Client: How does a small binder grip a sheet where aromatic rings and methionine lie among acidic and basic side chains? The target is a FixH family protein from Psychrobacillus soli: MVLTGCGAEEANHTNHEETTFQEIVVQIQTPEQLPVGEEVVLAAKVSQGEKAVDDADKVEFEVWESGLRDEGQMIEGTLTKDGVYEANYTFDHDGVYYMFAHTTARGLHTMPKQKLTVGSPDLSARITR

The starting 69-residue minibinder is: RYKIFRRKIKVDGEDLYLYASYSYELKRFLVWLYRDEELIEKKNAPYKKLSDNVYELTVKGVKVIVTLN

In silico complex, binder last:
């Protein structure tokens, strides 16, 4: 979310003749609390500067339950609107999960991470670490 | 064009999860190395080309063979 700001717009380089190159920003929009057994939407918004990126080369969601990395899954996302890429997914049991939003766009790759709480996992059995 | 892949590798007896992205334009491998959800390392990995589409990366001193399709 936070990008390094350097005040480049008013630095030593003046004029509007050059386009400032900016990184892509990927914002996961999947809710942090999700129901078990119901189809939910995994989502990420891709932007560069203030502009939506509707032509990412690929957006893939990786989802795994904490401590069970070998059982993680990759789900391809598709553009729905305004740089938002989505995929349907159903969690089949309560647990603490993590997701990446693997995004390749504009010659860059980034994969932001988000913790997902699915159902009502035992509060005393949280992620070790 | 860019390709990303995911590989489980063993470093000092521990299973870690490697992601690598190759930039055909820049001829660079950018790698991420994870322990579960914890990022251990993100860098451009040293590598050498072994043959068409086959590369050997070095990650934390471990040689990793990658084939780009």
């Amino acid at each position: 979310m936070v990008l390094t700001g350097c005040g480049a717009e008013e630095a030593n380089h003046t004029n509007h003749e050059e386009t400032t190159f900016q990184e892509i920003v990927v914002q996961i929009q999947t809710p942090e609390q999700l129901p078990v057994g119901e189809e939910v939407v995994l989502a990420a918004k891709v932007s560069q500067g203030e502009k939506a990126v509707d032509d990412a080369d690929k957006v893939e969601f990786e989802v795994w339950e904490s401590g069970l990395r070998d059982e993680g899954q990759m789900i391809e996302g598709t553009l729905t609107k305004d740089g938002v890429y989505e995929a349907n997914y159903t969690f089949d049991h309560d647990g603490v999960y993590y997701m990446f939003a693997h995004t390749t766009a504009r010659g860059l790759h980034t994969m932001p991470k988000q913790k997902l709480t699915v159902g009502s996992p035992d509060l005393s059995a949280r992620i070790t670490r | 064009r860019y390709k990303i892949f995911r590989r489980k590798i063993k470093v000092d007896g521990e299973d870690l999860y490697l992601y690598a992205s190759y930039s055909y334009e820049l001829k660079r491998f950018l790698v991420w190395l994870y322990r579960d959800e914890e990022l251990i390392e993100k860098k451009n990995a040293p590598y050498k080309k072994l043959s068409d589409n086959v590369y050997e990366l070095t990650v934390k001193g471990v040689k990793v063979i990658v084939t780009l399709n």

Consultant: It has to cover the nonpolar patch while giving nearby charges partners in place of water. Initially, binder Tyr19, Trp32 and Tyr34 cover the area around target Phe100 and Met111, while binder Arg6 and Lys8 pair with target Glu62 and Asp70. All structures and binding effects here are computed, not measured. Each mutant is compared with the template, the best design so far.

Client: What does Ile4→Phe/Arg6→Lys do?

Consultant: It is predicted to strengthen binding, and becomes the template. On the binder's first strand, Phe4 keeps isoleucine's contact with target His109 and also reaches His102, as suits a broad ring. Lys6 retains the salt bridge to target Glu62 but loses a hydrogen bond to the Arg69 backbone. The binder shifts, and its Asp36 pairs with Arg69. Neither change can take sole credit.

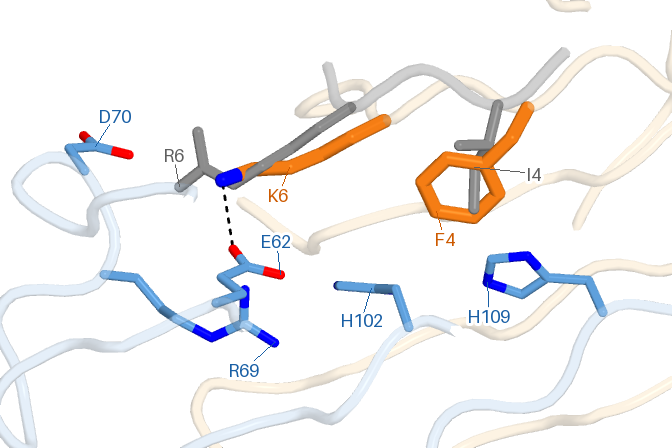
Ile4→Phe/Arg6→Lys near target Glu62, Arg69, His102 and His109, with old side chains gray, new ones orange and target residues blue. In every panel, a dashed line is a polar contact in that particular model; the discussion ignores those that don't recur across predictions.

Client: And Tyr17→Phe/Asp36→Arg?

Consultant: Computed binding is about level, so the template stays. Phe17, on the second strand, still lies against target Arg69 but has no hydroxyl for Asp70. In the binder's loop, Arg36 keeps only a backbone hydrogen bond to Arg69, giving up aspartate's links to target Trp64, Gly67 and the Arg69 charge. Binder Glu37 picks up Trp64, which may compensate.

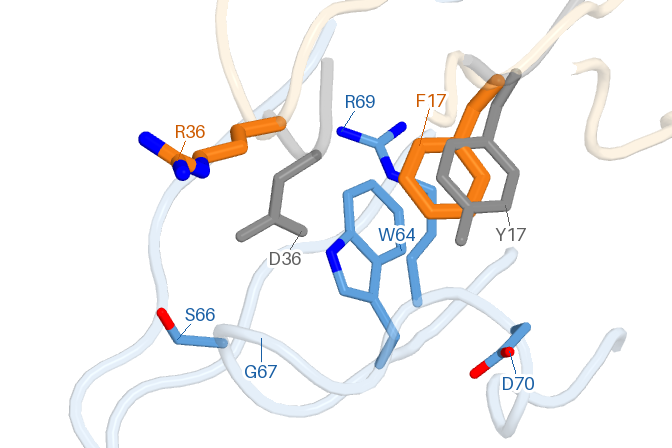
Tyr17→Phe/Asp36→Arg with target Trp64, Gly67, Arg69 and Asp70.

Client: How about Lys8→Gln/Tyr17→Trp?

Consultant: That is predicted to destabilize the complex. Neutral Gln8 loses the first strand's salt bridge to target Asp70. Trp17 rests against Arg69 and Asp70 without tyrosine's hydrogen bond, and the binder shifts. Leaving that carboxylate without either polar partner is a plausible cost.

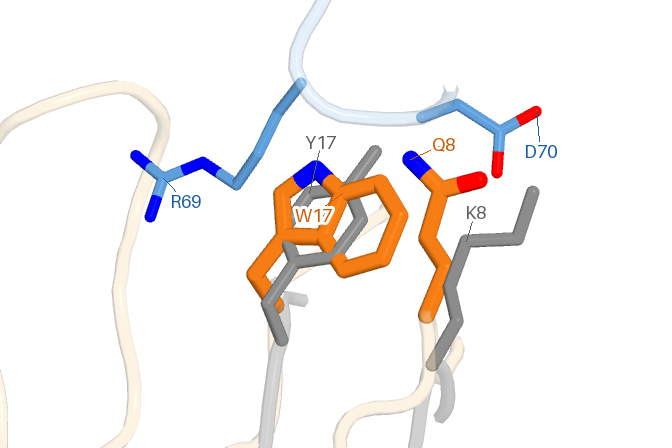
Lys8→Gln/Tyr17→Trp beside target Arg69 and Asp70.

Client: What happens with Tyr17→Gln/Ser23→Asp?

Consultant: Computed binding drops sharply. Gln17 still meets target Arg69 but loses the Asp70 hydrogen bond, while Asp23, replacing a serine with no lasting contact, only grazes target Gly107. Phenylalanine also lacks that bond, so the missing ring or the added charge seems a likelier cause.

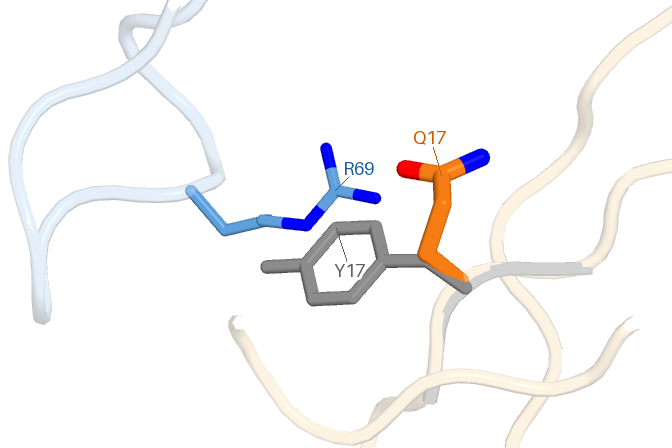
Tyr17→Gln beside target Arg69, with the old binder overlaid on the new pose.

Client: And Lys6→Ile/Leu30→Met?

Consultant: The pair is predicted to weaken binding greatly. No reliable arrangement emerges, so the new contacts are unknown. Isoleucine cannot reproduce the salt bridge from Lys6 to target Glu62, whereas Leu30, on the third strand, only brushes target His109. I suspect the lost charge.

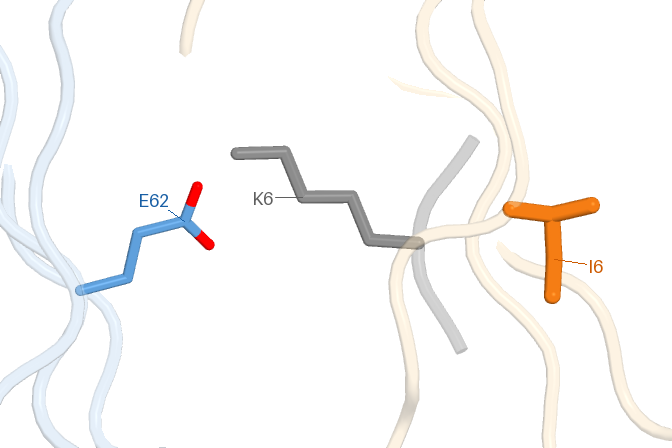
Lys6→Ile near target Glu62, overlaid on the template's pose.

Client: What about Lys8→Glu/Tyr17→Arg?

Consultant: Predicted binding falls steeply. Glu8 loses the pairing with target Asp70, and Arg17 puts a positive charge beside target Arg69. The binder moves, and its Tyr19 loses hold of target Glu62. Both new charges match the ones they face, so repulsion may contribute.

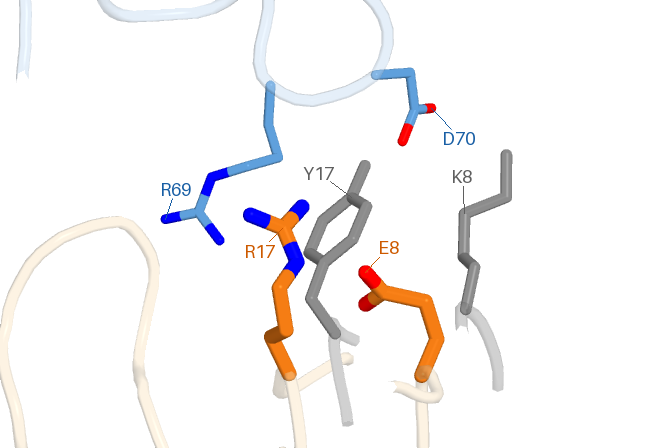
Lys8→Glu/Tyr17→Arg opposite target Arg69 and Asp70.

Client: How does Lys8→Asn/Glu38→Val fare?

Consultant: It is predicted to destabilize the complex severely. Asn8 offers target Asp70 a hydrogen bond in place of a salt bridge. Val38, on the fourth strand, skims target Lys113 much as glutamate does. The binder shifts, and its Asp36 loses Trp64 and the Arg69 salt bridge. A short amide may be a poor substitute for lysine's reach and charge.

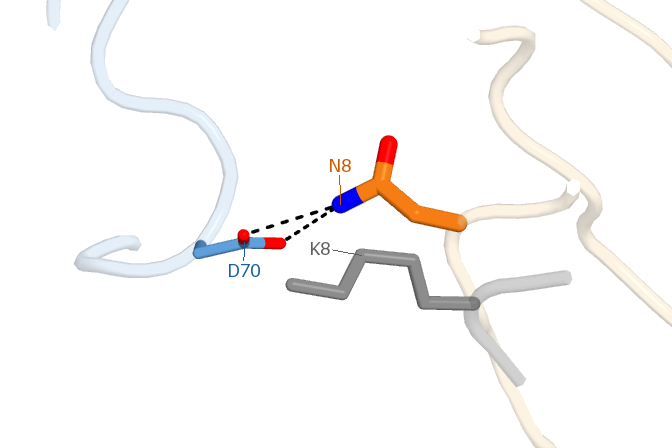
Lys8→Asn beside target Asp70.

Client: And Tyr19→Glu/Asp36→Ala?

Consultant: Computed binding goes far down, and the binder's placement becomes uncertain. In the template, Tyr19 on the second strand hydrogen-bonds to target Glu62 and Arg69 while covering Phe100, His102 and Met111. Glutamate would remove that cover and bring an acid near Glu62. Ala36 also gives up the loop's polar side chain.

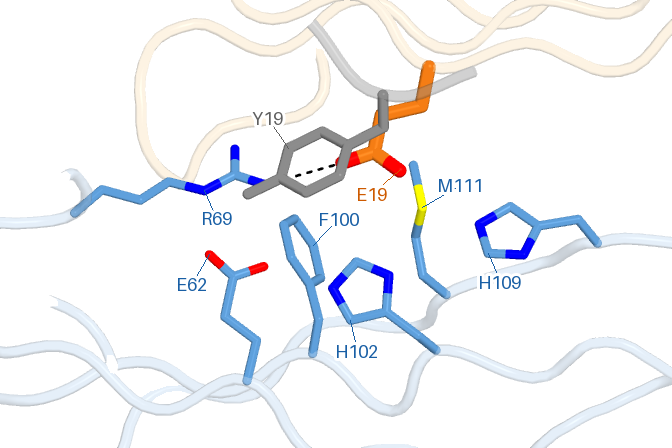
Tyr19→Glu among target Glu62, Arg69, Phe100, His102 and Met111.

Client: What of Tyr17→Thr/Tyr19→Lys?

Consultant: This mutant is predicted to weaken binding drastically, with no dependable pose. Lysine could in principle pair with target Glu62, but it lacks a flat face for Phe100 and Met111. Threonine is probably too short to span target Arg69 and Asp70 as Tyr17 does.

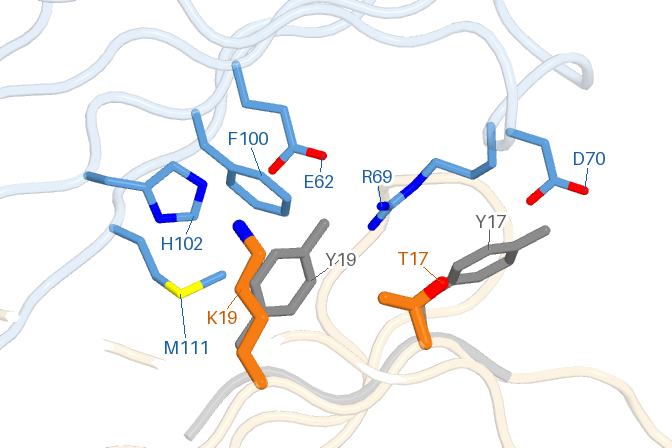
Tyr17→Thr/Tyr19→Lys on the template's pose, near target Glu62, Arg69, Asp70 and Phe100.

Client: And Tyr19→Thr/Tyr34→Gln?

Consultant: There is a large fall in computed binding, and the docking is unresolved. Tyr19 and the third strand's Tyr34 both lie against target Phe100 and Met111. Smaller polar side chains would presumably leave that patch poorly covered.

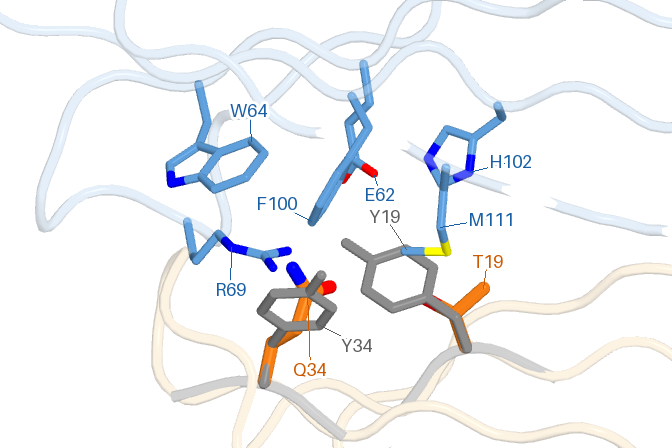
Tyr19→Thr/Tyr34→Gln on the template's pose, near target Glu62, Phe100, His102 and Met111.

Client: What does Tyr34→His/Asp36→Asn give?

Consultant: A complex predicted to be strongly destabilized, without a trustworthy geometry. Histidine is aromatic but smaller and more polar than the tyrosine covering target Phe100 and Met111. Asn36 cannot form aspartate's salt bridge to target Arg69. Since the arginine mutant gets by without that bridge, position 34 is the stronger suspect.

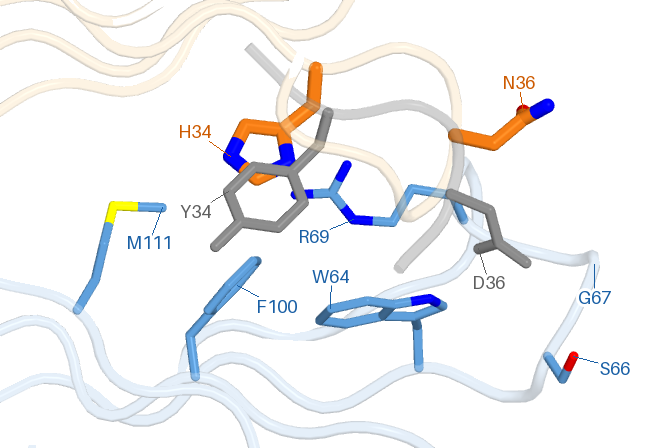
Tyr34→His/Asp36→Asn with target Trp64, Arg69, Phe100 and Met111.

Client: How about Arg28→Leu/Arg35→Asn?

Consultant: Computed binding goes down. Neither third-strand arginine has a lasting target contact, nor does Leu28. Asn35 gains a backbone hydrogen bond to target Arg69, but neighboring binder Asp36 loses its Trp64 bond and Arg69 salt bridge. The effect may be indirect, through the binder's loop.

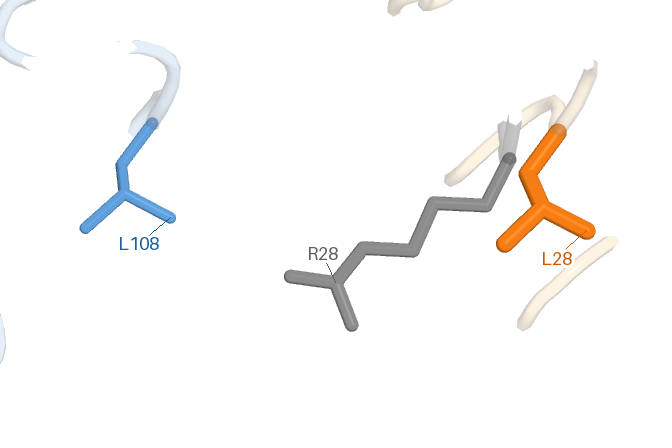
Arg28→Leu near target Leu108.

Client: And Lys8→Pro/Tyr34→Asn?

Consultant: Binding is predicted to weaken dramatically, and no convincing pose remains. Proline cannot pair with target Asp70 as lysine does and may distort the first strand. Asn34 removes a ring from target Phe100 and Met111. Either could be responsible.

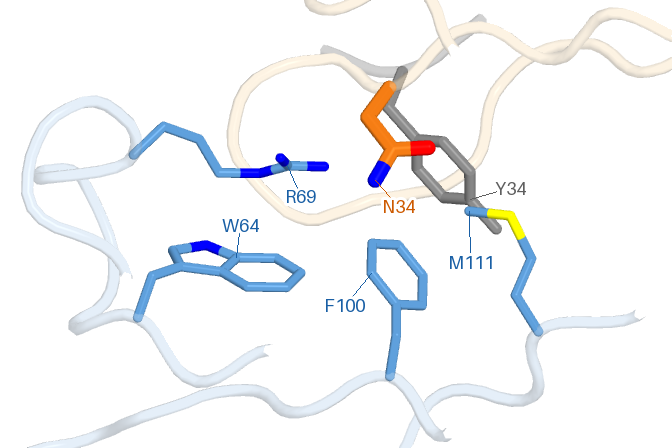
Tyr34→Asn on the template's pose, near target Trp64, Arg69, Phe100 and Met111.

Client: What happens with Arg28→Glu/Leu30→Phe?

Consultant: It is predicted to stabilize the complex, and both changes enter the template. Neither new residue holds a steady target contact, and leucine's light touch on target His109 disappears. Binder Lys6 now lies against target Glu62 as well as pairing with it. The contacts explain little; altered charge or packing within the binder might help.

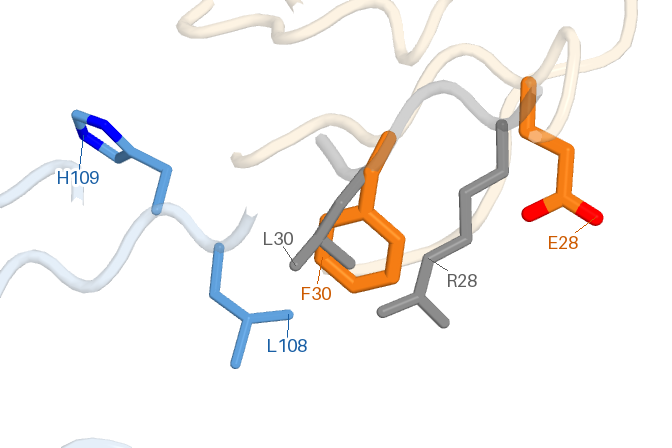
Arg28→Glu/Leu30→Phe near target Leu108 and His109.

Client: And Phe4→Tyr/Lys8→Tyr?

Consultant: Predicted binding declines. The binder adopts a different pose, with Tyr4 leaving target His102 and His109 to contact Thr104 and hydrogen-bond to Asp57 and the Gly107 backbone. Tyr8 loses the salt bridge to target Asp70. The new bonds apparently do not repay those losses.

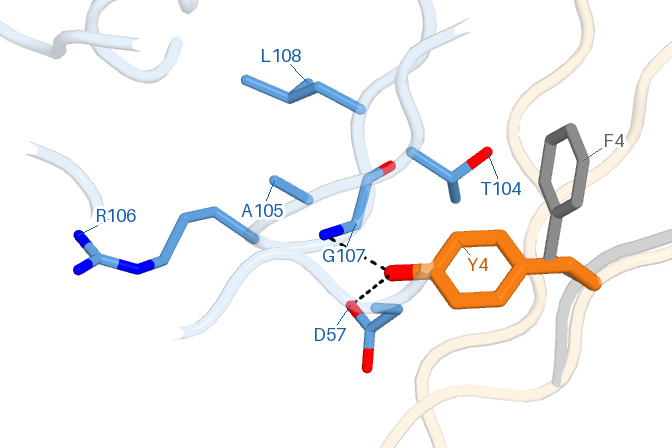
Phe4→Tyr near target Asp57, Thr104 and Gly107, with the old binder overlaid on the new pose.

Client: What about Lys3→Asn/Lys48→Thr?

Consultant: Computed binding rises, making this the template. Neither position, in the opening loop and fifth strand respectively, has a steady target contact before or after. Binder Tyr2, however, now meets target Lys58 and hydrogen-bonds to Glu60, while binder Ser21 reaches target His109. Removing the lysines may let this edge settle closer.

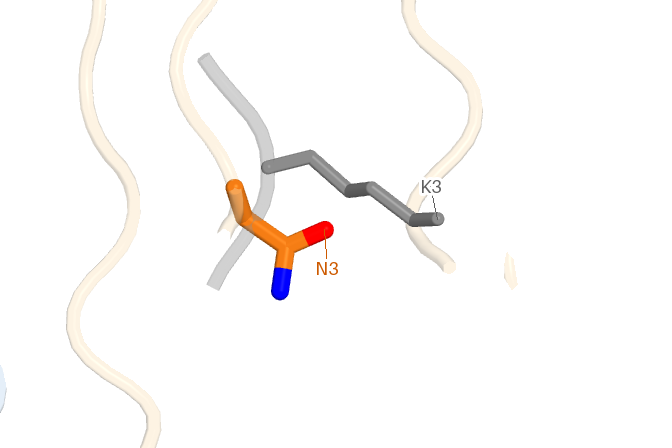
Lys3→Asn, with no target residue close enough to draw.

Client: And Phe4→Tyr/Lys8→Arg?

Consultant: That is predicted to weaken binding substantially. Tyr4 keeps target His102 and His109 and adds a hydrogen bond to Glu60, while Arg8 preserves the salt bridge to target Asp70. The contacts do not explain the loss, and neither change is isolated.

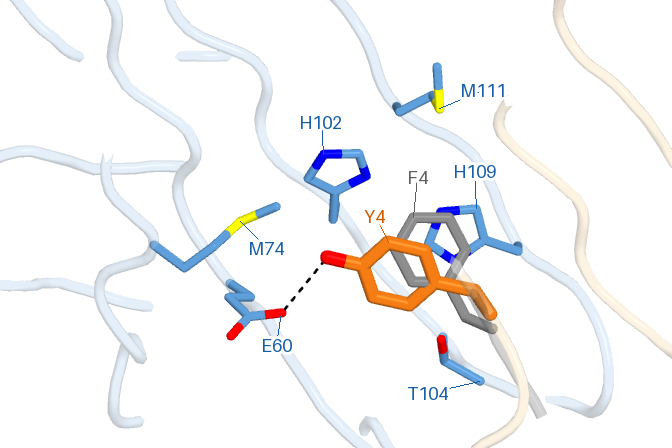
Phe4→Tyr among target Glu60, His102, Thr104 and His109.

Client: How does Arg35→Asn/Leu57→Phe do?

Consultant: It is predicted to destabilize the complex. Binder position 57, on the sixth strand, has no steady target contact with either residue. Asn35 again gains a backbone bond to target Arg69, while binder Asp36 trades its side-chain bond to target Trp64 for a backbone one. Both Asn35 mutants rearrange this loop, which suggests, without proving, that Arg35 supports it.

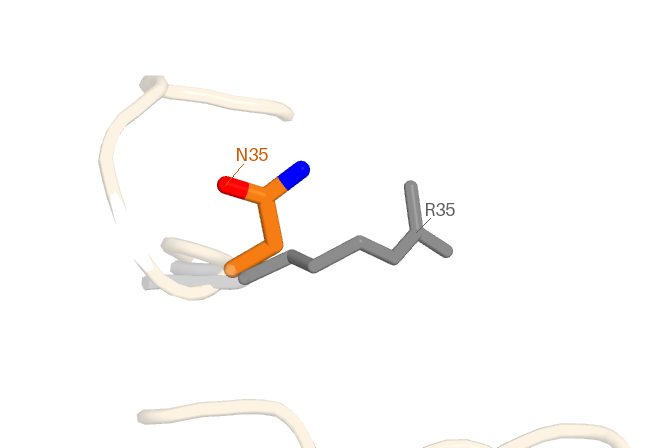
Arg35→Asn, with no target residue near enough to show.

Client: Which design comes out best overall?

Consultant: The one combining Ile4→Phe/Arg6→Lys, Arg28→Glu/Leu30→Phe and Lys3→Asn/Lys48→Thr. It is predicted to bind far more strongly than the start, with a confidently modelled interface. Its sequence is: RYNFFKRKIKVDGEDLYLYASYSYELKEFFVWLYRDEELIEKKNAPYTKLSDNVYELTVKGVKVIVTLN

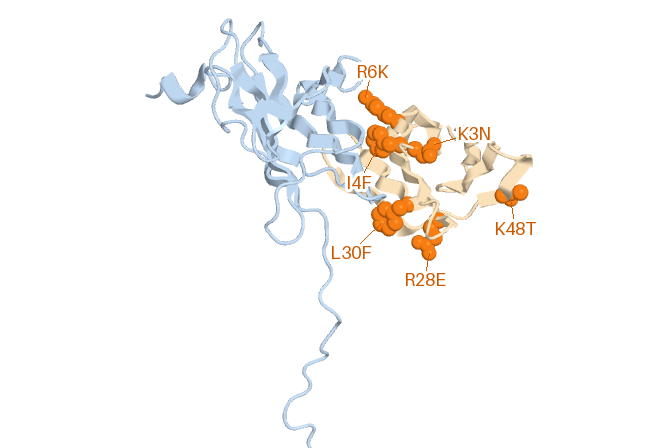
The final complex, with the target pale blue, the binder pale orange and side chains that differ from the start as orange spheres.

Client: So what does this target want from a binder?

Consultant: The predictions favor an aromatic center with matched charges around it. Binder Tyr19 and Tyr34 cover target Phe100 and Met111, with Tyr19 also bonding to Glu62 and Arg69. Binder Trp32, never varied, covers His109 and Met111, and Phe4 meets both target histidines. At the rim, lysines at binder positions 6 and 8 pair with target Glu62 and Asp70, and tyrosine or phenylalanine at 17 lies against Arg69. Binder Tyr2 reaches target Glu60, while position 36 appears more flexible in its requirements.

The predictions disfavor mutants that remove the central tyrosines, replace either of those lysines, or put like charges against the target's Arg69 and Asp70 loop. Those with Tyr4 or Asn35 also fare worse despite new hydrogen bonds. Positions outside the interface deserve attention too, though with every change made in a pair, individual contributions remain inferences.